Side-chain preferences of a minibinder against a Burkholderiaceae response regulator

The target, a response regulator from Burkholderiaceae or possibly one domain of it: MNILVVEDDDNKRHQLVTFLMETYRDLKCVEAKSYQSGLKAIINERYNVVFLDMTMPTFDRAPAEGGGRIRPFAGREIFAQIASRHIAQRIIVFTMFEVLGEGENQVTALELDRQLRGTYDKNYIGLIYYNAASSEWKGRVKDLVGQIGGNE

The starting design, an 82-residue minibinder: QFSEEAREWYLEDAIELYEKMKASPNREKIEKLLGSPEGRRFAAVAEEAMEKGREVDLDEVARELMNFMLSKDDDELAEALQ

A model of the two together, with the target as the first chain:
Amino acid sequence: MNILVVEDDDNKRHQLVTFLMETYRDLKCVEAKSYQSGLKAIINERYNVVFLDMTMPTFDRAPAEGGGRIRPFAGREIFAQIASRHIAQRIIVFTMFEVLGEGENQVTALELDRQLRGTYDKNYIGLIYYNAASSEWKGRVKDLVGQIGGNE
Amino acid sequence: QFSEEAREWYLEDAIELYEKMKASPNREKIEKLLGSPEGRRFAAVAEEAMEKGREVDLDEVARELMNFMLSKDDDELAEALQ
């Protein structure tokens, strides 16, 4: 099974990758830390599933320095780009936000789920809320990954 | 195809990236990146965007930034901007 994780937060990415490697035998796990590297990976190869954060920088960061501005909805733009290219990639959203964006443009996780399910139903599997203080997301990962295996 | 929101942040990213490339001391690496067909087109739209701001063709800027980004290895761009 090959999986892509698109996540710029080192701790969150490490926790997810570690759990996946412990849970699934013969796993290949590819990591991307930005909009650009994540999108390029999806364009160039197919994965059994992609775990995608919504908020990330445009480019990979050099040590200590920026890879562009942090974009709150970069993951939503990845959905738009793969849909416009007719790419048949299954994506699980993996987020630590109850609310995404700033000010009057804020979107709750529930609103985001509705938007992605309504607009990108061919790609979007579901959303997992990550909370470092809890292990509940691990059960959600197994549930959603199990759904993909049943339909292949 | 670019969303309206994406057009705005692609414009900002194109200007910022080009400014970083112009300021980078790694001149040989930058010249190699910008000398490619994708790099030349990106540089042209980025210079126009720096002059005219939002009055440029936003779809063209977004397209040329994306084409440039997809044409380069992730390490290649990061190393040139160190």

The site on the target combines helices and loops. The helices supply hydrophobic surface through Y35, L39 and I43, with polar Q36, K40, R76, E77 and Q81 alongside. A long loop stretch supplies T58, the ring of F59, D60 through P63, and the positive charges of R69 and R71.

The starting binder meets this site mainly with helices 1 and 4. On helix 1, binder W9 and Y10 lie against target Y35, while binder E5, E12, D13 and E16 pair with target arginines. On helix 4, binder L65, M66, M69 and L70 cover a surface that includes target Q36, L39, I43 and F59.

All structures and outcomes here come from computational predictions, not from measurement. Each mutant is made from the incumbent, the best design so far, and is compared with it.

The predicted affinity of the W9->Q mutant comes out far behind that of the incumbent. In helix 1, the tryptophan rests against target Y35, R71 and E77 and has a backbone hydrogen bond with R71. With glutamine, the binder cannot be placed reliably, so there are no new contacts to inspect. Glutamine can form hydrogen bonds but has no broad, flat ring, and that missing surface is the likely cost.

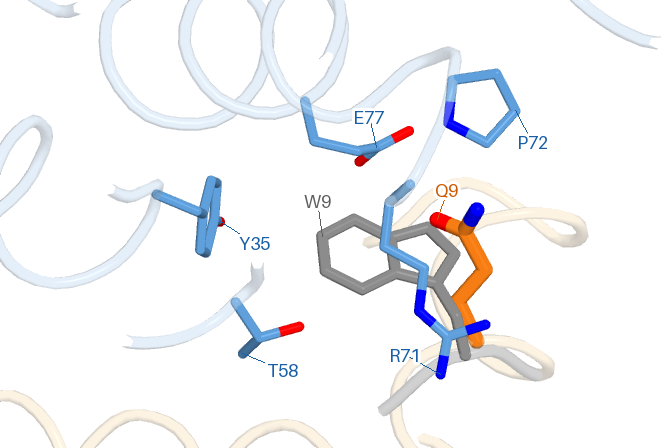
Binder W9->Q beside target Y35, R71 and E77, with the old side chain in gray, the new one in orange and target residues in blue. Here and below, any dashes link polar atoms that lie close in one sampled model; only those that persist from model to model count as bonds in the text.

With M69->L, in helix 4, modelled binding holds. Methionine touches target Q36 and F59 and makes a backbone hydrogen bond with Q36. Leucine keeps both kinds of contact with Q36 but loses F59, while binder E5 picks up a contact with target F73. One medium-sized hydrophobic side chain seems to serve about as well as the other, and the incumbent stays.

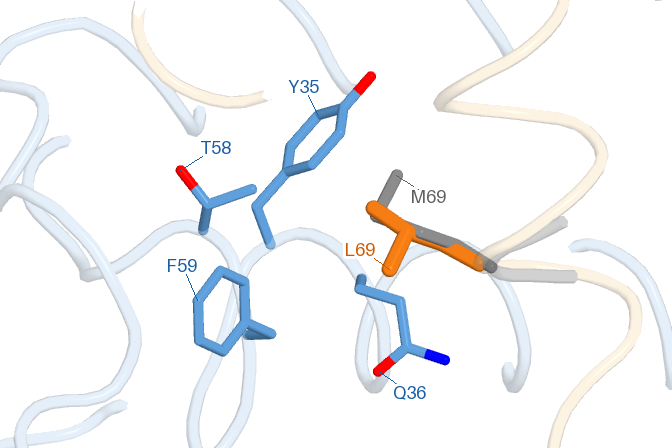
Binder M69->L with target Y35, Q36, T58 and F59.

Predicted binding by the W9->Y mutant trails that of the incumbent. Tyrosine yields no dependable arrangement to compare with tryptophan's seat among target Y35, R71 and E77. The penalty is milder than for glutamine, which suggests that an aromatic ring supplies part of what is needed, though a phenol cannot cover the area of an indole.

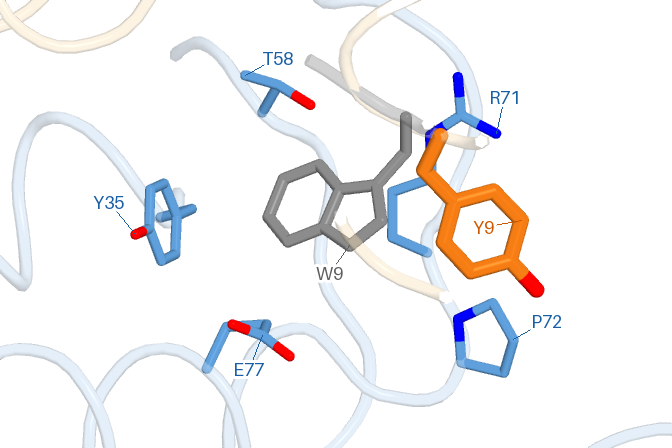
Binder W9->Y with target Y35, R71 and E77.

The M66->Y mutant's computed affinity is lower than the incumbent's. This helix 4 methionine lies against target L39 and Q81. Tyrosine meets target Q36 and F59 instead, and the binder shifts on the site. Binder Y10 leaves target Y35, hydrogen bond included, for T58 and F59. Binder E5 loses its salt bridge with target R76 and ends up near the like charge of E77. A rigid ring probably cannot fit where the flexible methionine does. Notice that a mutation in one helix can disturb the contacts of another.

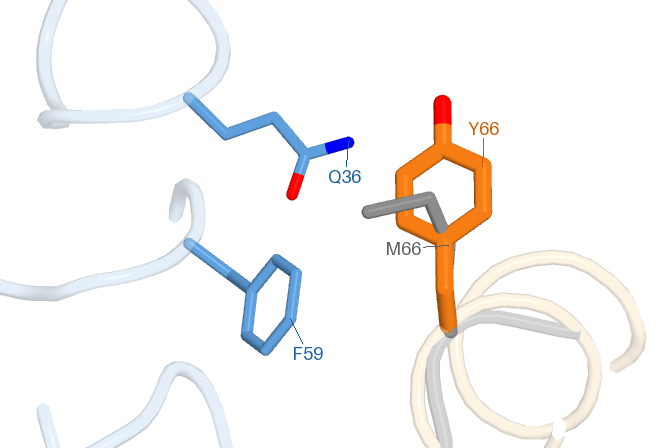
Binder M66->Y with target Q36 and F59, the old binder laid onto the new pose.

For Q82->R, the binding prediction is essentially no change. The glutamine at the binder's C-terminus only grazes target A62 and P63, and arginine finds no lasting partner. There appears to be little here to lose, and the mutation is not kept.

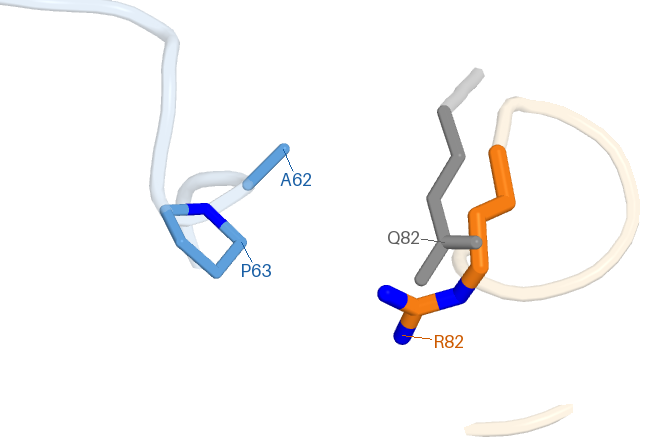
Binder Q82->R with target A62 and P63.

Once W9->N is in the sequence, affinity is expected to be much lower. As with glutamine, no trustworthy bound structure emerges. Asparagine is shorter still and also polar, so it presumably cannot span the space that tryptophan fills between target Y35, R71 and E77.

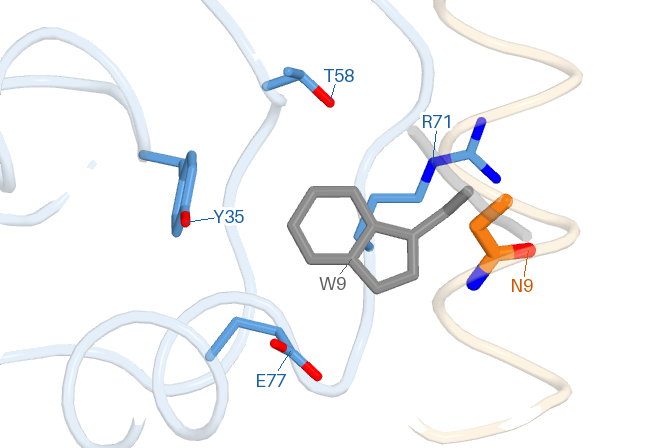
Binder W9->N with target Y35, T58, R71 and E77.

Set against the incumbent, the E12->D mutant comes out about even in predicted affinity. This helix 1 glutamate forms salt bridges with target R69 and R71. Aspartate has the same charge but less reach, and only brushes R71. Binder D74 also loses its hydrogen bond to target Q36. These links may be worth little overall, as is common for surface polar groups that water can satisfy instead. E12 stays.

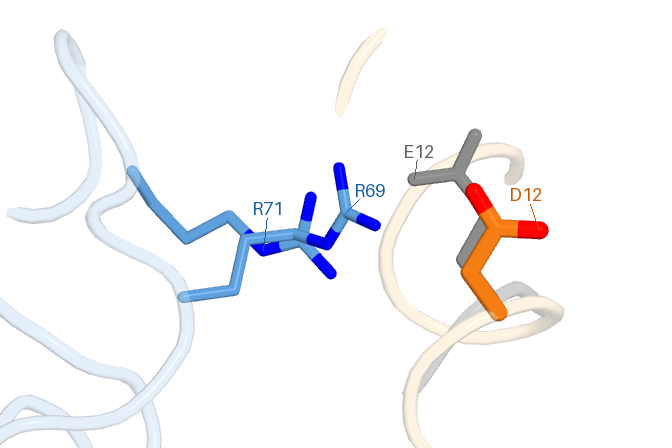
Binder E12->D with target R69 and R71.

With Q82->Y, computed binding holds steady. Tyrosine settles against target A62, where glutamine only skims A62 and P63. The firmer contact brings no clear benefit, perhaps because a chain end is mobile, and the incumbent remains the starting design.

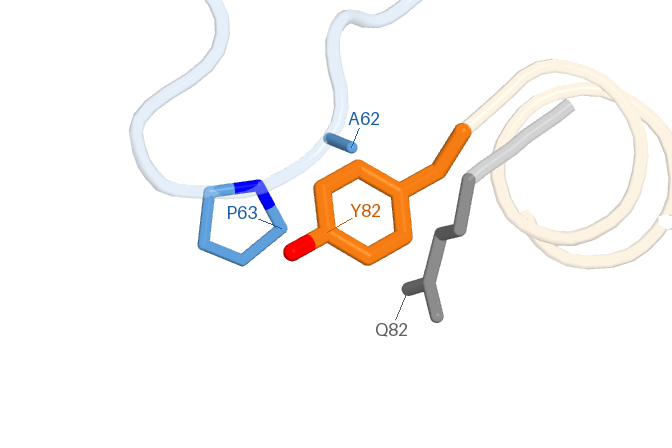
Binder Q82->Y with target A62 and P63.

Modelled binding by the W9->I mutant falls far short of the incumbent's. The binder again has no well-defined placement once the tryptophan contacting target Y35, R71 and E77 is gone. Isoleucine is hydrophobic, yet it fails as the polar amides do. Together with the milder loss for tyrosine, this suggests that the position needs a large, flat aromatic group.

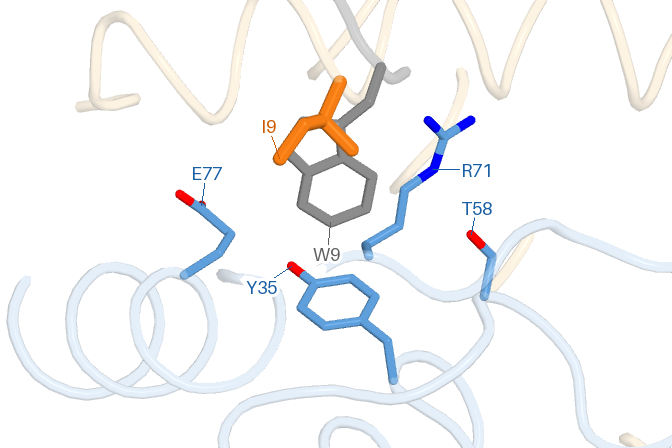
Binder W9->I with target Y35, T58, R71 and E77.

The L65->F mutant's predicted affinity is higher than the incumbent's. Both side chains reach from helix 4 to target F59, but phenylalanine offers a ring to meet that ring. Nearby, binder M66 gains contact with target Y35, binder L70 with target L39, and binder K72 adds a backbone hydrogen bond with target Q36. Binder D13 loses its packing against target T58. The likely explanation is that helix 4 sits more snugly as a whole. F65 is carried forward.

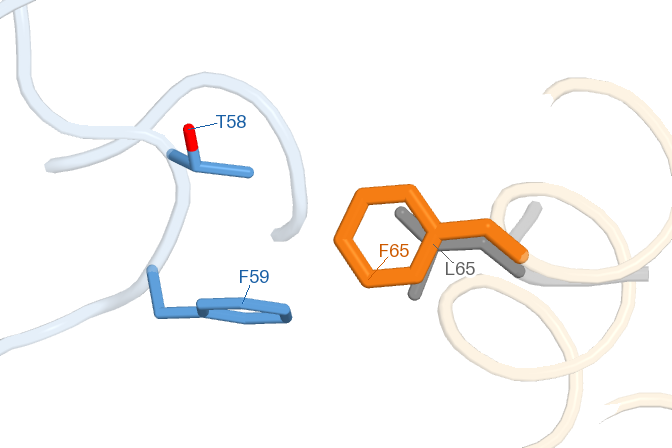
Binder L65->F with target T58 and F59.

For M69->A, the binding prediction is a gain. In the incumbent, methionine touches target Y35, Q36 and F59. Alanine keeps just the F59 contact and the backbone hydrogen bond with Q36. Helix 1, however, engages more of the site: binder Y10 reaches target E77, and binder E16 and K20 reach target P63. In exchange, binder M66 leaves target L39 and binder D74 loses its hydrogen bond to target Q36. Removing bulk may let the binder settle closer, which the similarly sized leucine would not allow, though leucine was tried before F65 was present. A69 joins the incumbent.

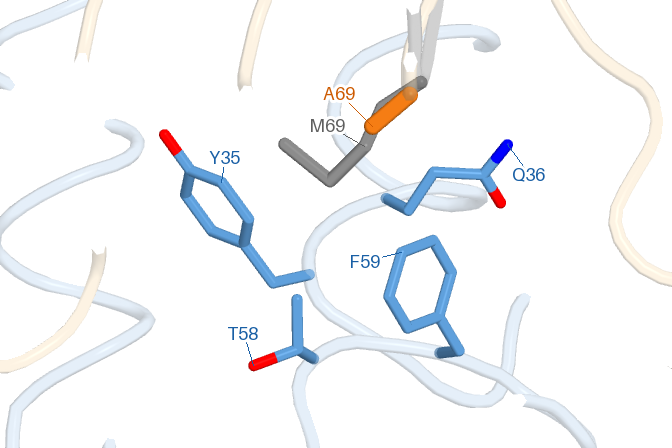
Binder M69->A with target Y35, Q36, T58 and F59.

Once K20->R is in place, expected affinity is much lower. This helix 1 lysine lies against target P63, whereas arginine makes only glancing contact with P63 and A64. Binder E16 also leaves target P63, binder Y10 leaves target E77, and binder D74 loses a hydrogen bond to the backbone of target R61. Since the charge is unchanged, shape is the probable cause: lysine's slim chain may fit against the proline where a broad guanidinium group cannot.

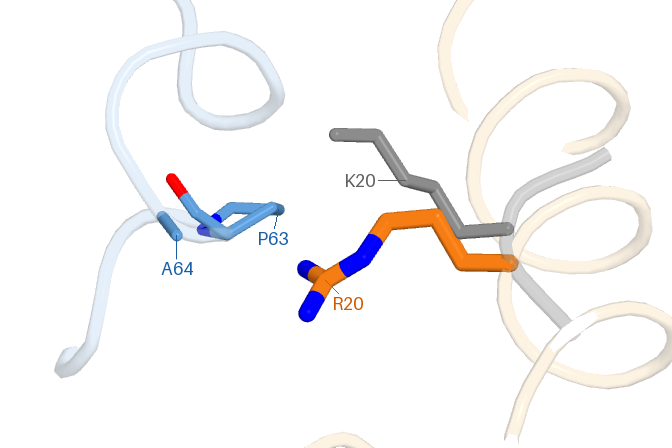
Binder K20->R with target P63 and A64.

The A69->S mutant comes out far behind the incumbent in computed affinity. Serine touches target Q36 but lacks alanine's backbone hydrogen bond with it and the contact with target F59. Binder M66 regains target L39, but helix 1 suffers: binder W9 loses a hydrogen bond to target T58, and binder Y10 and E16 come away from target E77 and P63, respectively. Small size alone is evidently not enough. Methionine, leucine and alanine are all nonpolar, and a hydroxyl may be costly to bury here.

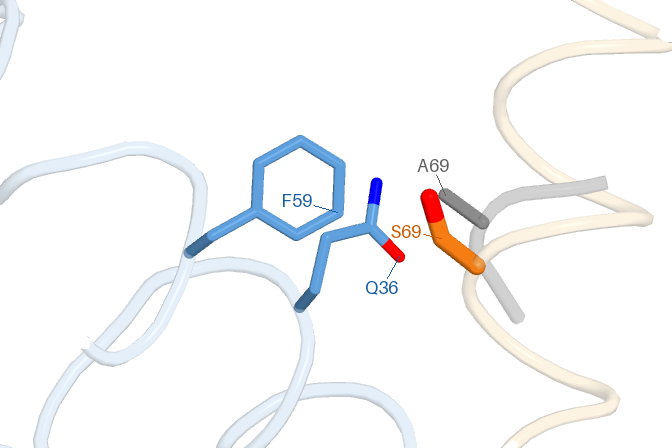
Binder A69->S with target Q36 and F59.

With K72->W, in the loop after helix 4, predicted binding worsens. The lysine has backbone hydrogen bonds with target Q36 and K40. Tryptophan keeps the one with K40 and lays its ring against Q36 and F59, while binder L70 gains a backbone hydrogen bond with target K40. Yet binder Y10 loses target E77, and binder E16 and K20 lose target P63. The added bulk seems to buy local contact at the expense of helix 1.

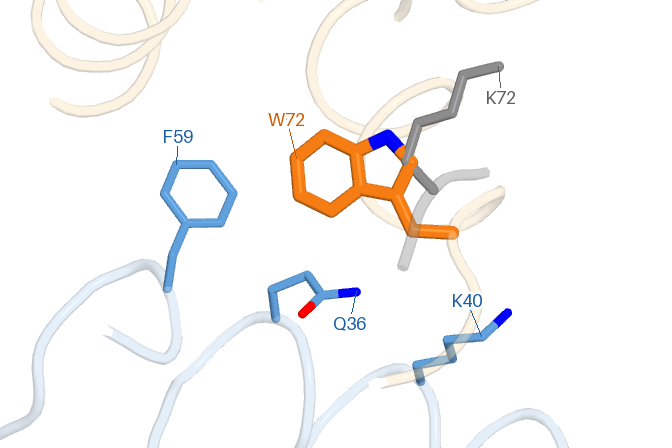
Binder K72->W with target Q36, K40 and F59.

Modelled binding by the Y10->F mutant surpasses that of the incumbent. This helix 1 tyrosine presses against target Y35 and E77 and hydrogen bonds to Y35. Phenylalanine keeps the packing and gives up the bond, so the contacts alone do not explain the gain. Possibly the hydroxyl costs more to strip of water than its hydrogen bond repays. F10 is carried forward with F65 and A69.

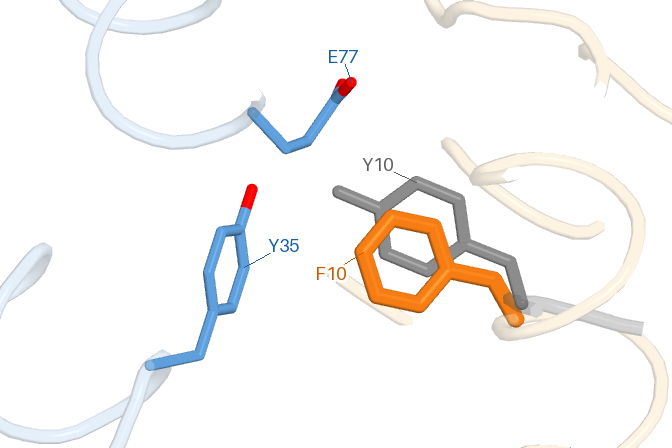
Binder Y10->F with target Y35 and E77.

The D75->K mutant's expected affinity is far lower than the incumbent's. In helix 5, aspartate forms a salt bridge with target R61, while lysine holds no stable contact. Binder D74 loses target F59, and binder E16 and K20 lose target P63. New contacts from binder F2, L70 and D74 to target Q81, K40 and S37, respectively, do not compensate. Reversing the charge probably turns attraction to R61 into repulsion and loosens the hold on that target loop.

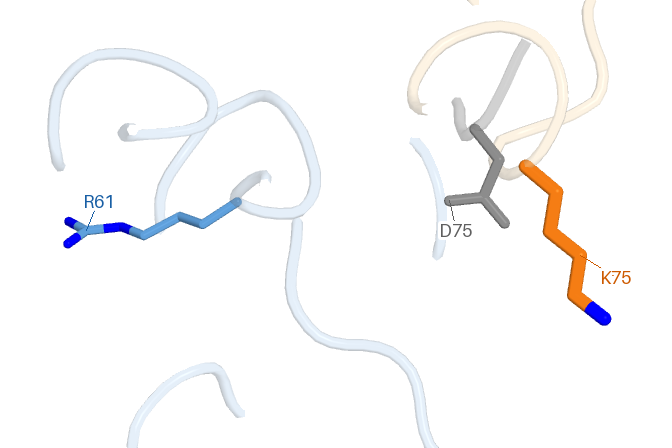
Binder D75->K with target R61.

For D74->W, the binding prediction is a loss. This helix 5 aspartate nestles against target F59, D60 and R61 and hydrogen bonds to the backbone of D60, R61 and A62, despite the nearby negative charge of D60. Tryptophan removes that repulsion and still touches F59 and D60, but keeps only the hydrogen bond to D60. Binder F10 loses target E77, and binder E16 and K20 lose target P63. A compact carboxylate gripping the loop backbone appears to be worth more than a large ring.

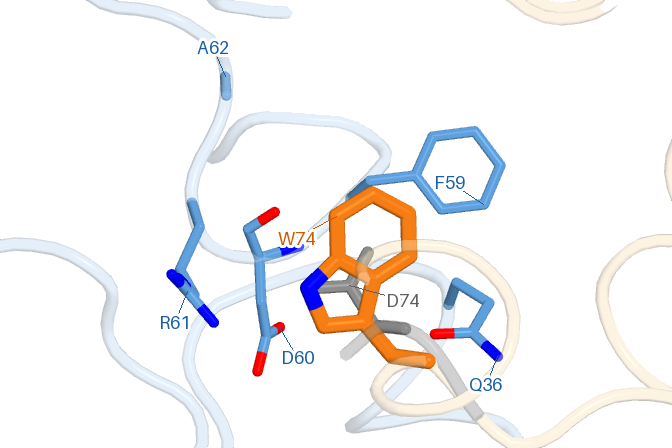
Binder D74->W with target F59, D60, R61 and A62.

The best design of the series carries Y10->F, L65->F and M69->A. Its predicted binding is far better than that of the start, and its interface is modelled with confidence.

Its sequence: QFSEEAREWFLEDAIELYEKMKASPNREKIEKLLGSPEGRRFAAVAEEAMEKGREVDLDEVAREFMNFALSKDDDELAEALQ

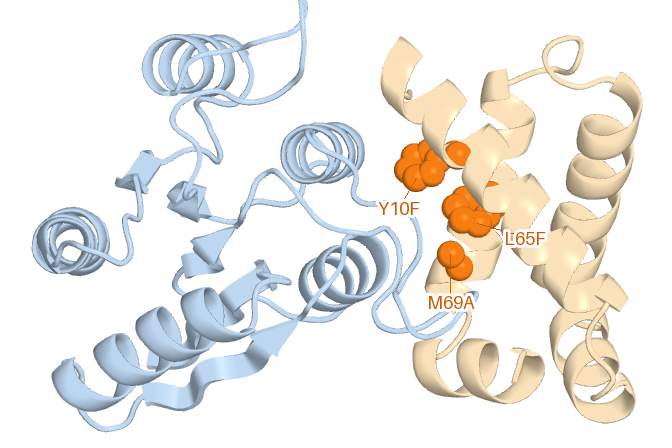
The whole final complex, with the target in pale blue, the binder in pale orange and the side chains that differ from the start as orange spheres.

Against this target, the predictions favor an aromatic anchor on binder helix 1. Position 9 needs tryptophan, which in the best design lies against target R71, F73, A74 and E77. Tyrosine is worse there, and glutamine, asparagine and isoleucine are far worse. Beside it, binder position 10 prefers phenylalanine to tyrosine against target Y35. On helix 4, the predictions favor nonpolar side chains of particular sizes: phenylalanine at 65 and alanine at 69, both against target F59, and methionine over tyrosine at 66. Serine at 69 is best avoided.

Around the target's long loop, they favor binder D74 for backbone hydrogen bonds, a negative charge at binder 75 facing target R61, and lysine over arginine at binder 20 against target P63. Tryptophan at binder 72 or 74 and lysine at 75 are disfavored, and each comes with helix 1 losing its contact with target P63. Binder positions 12 and 82 tolerate the mutations tried, and seem to offer the most freedom.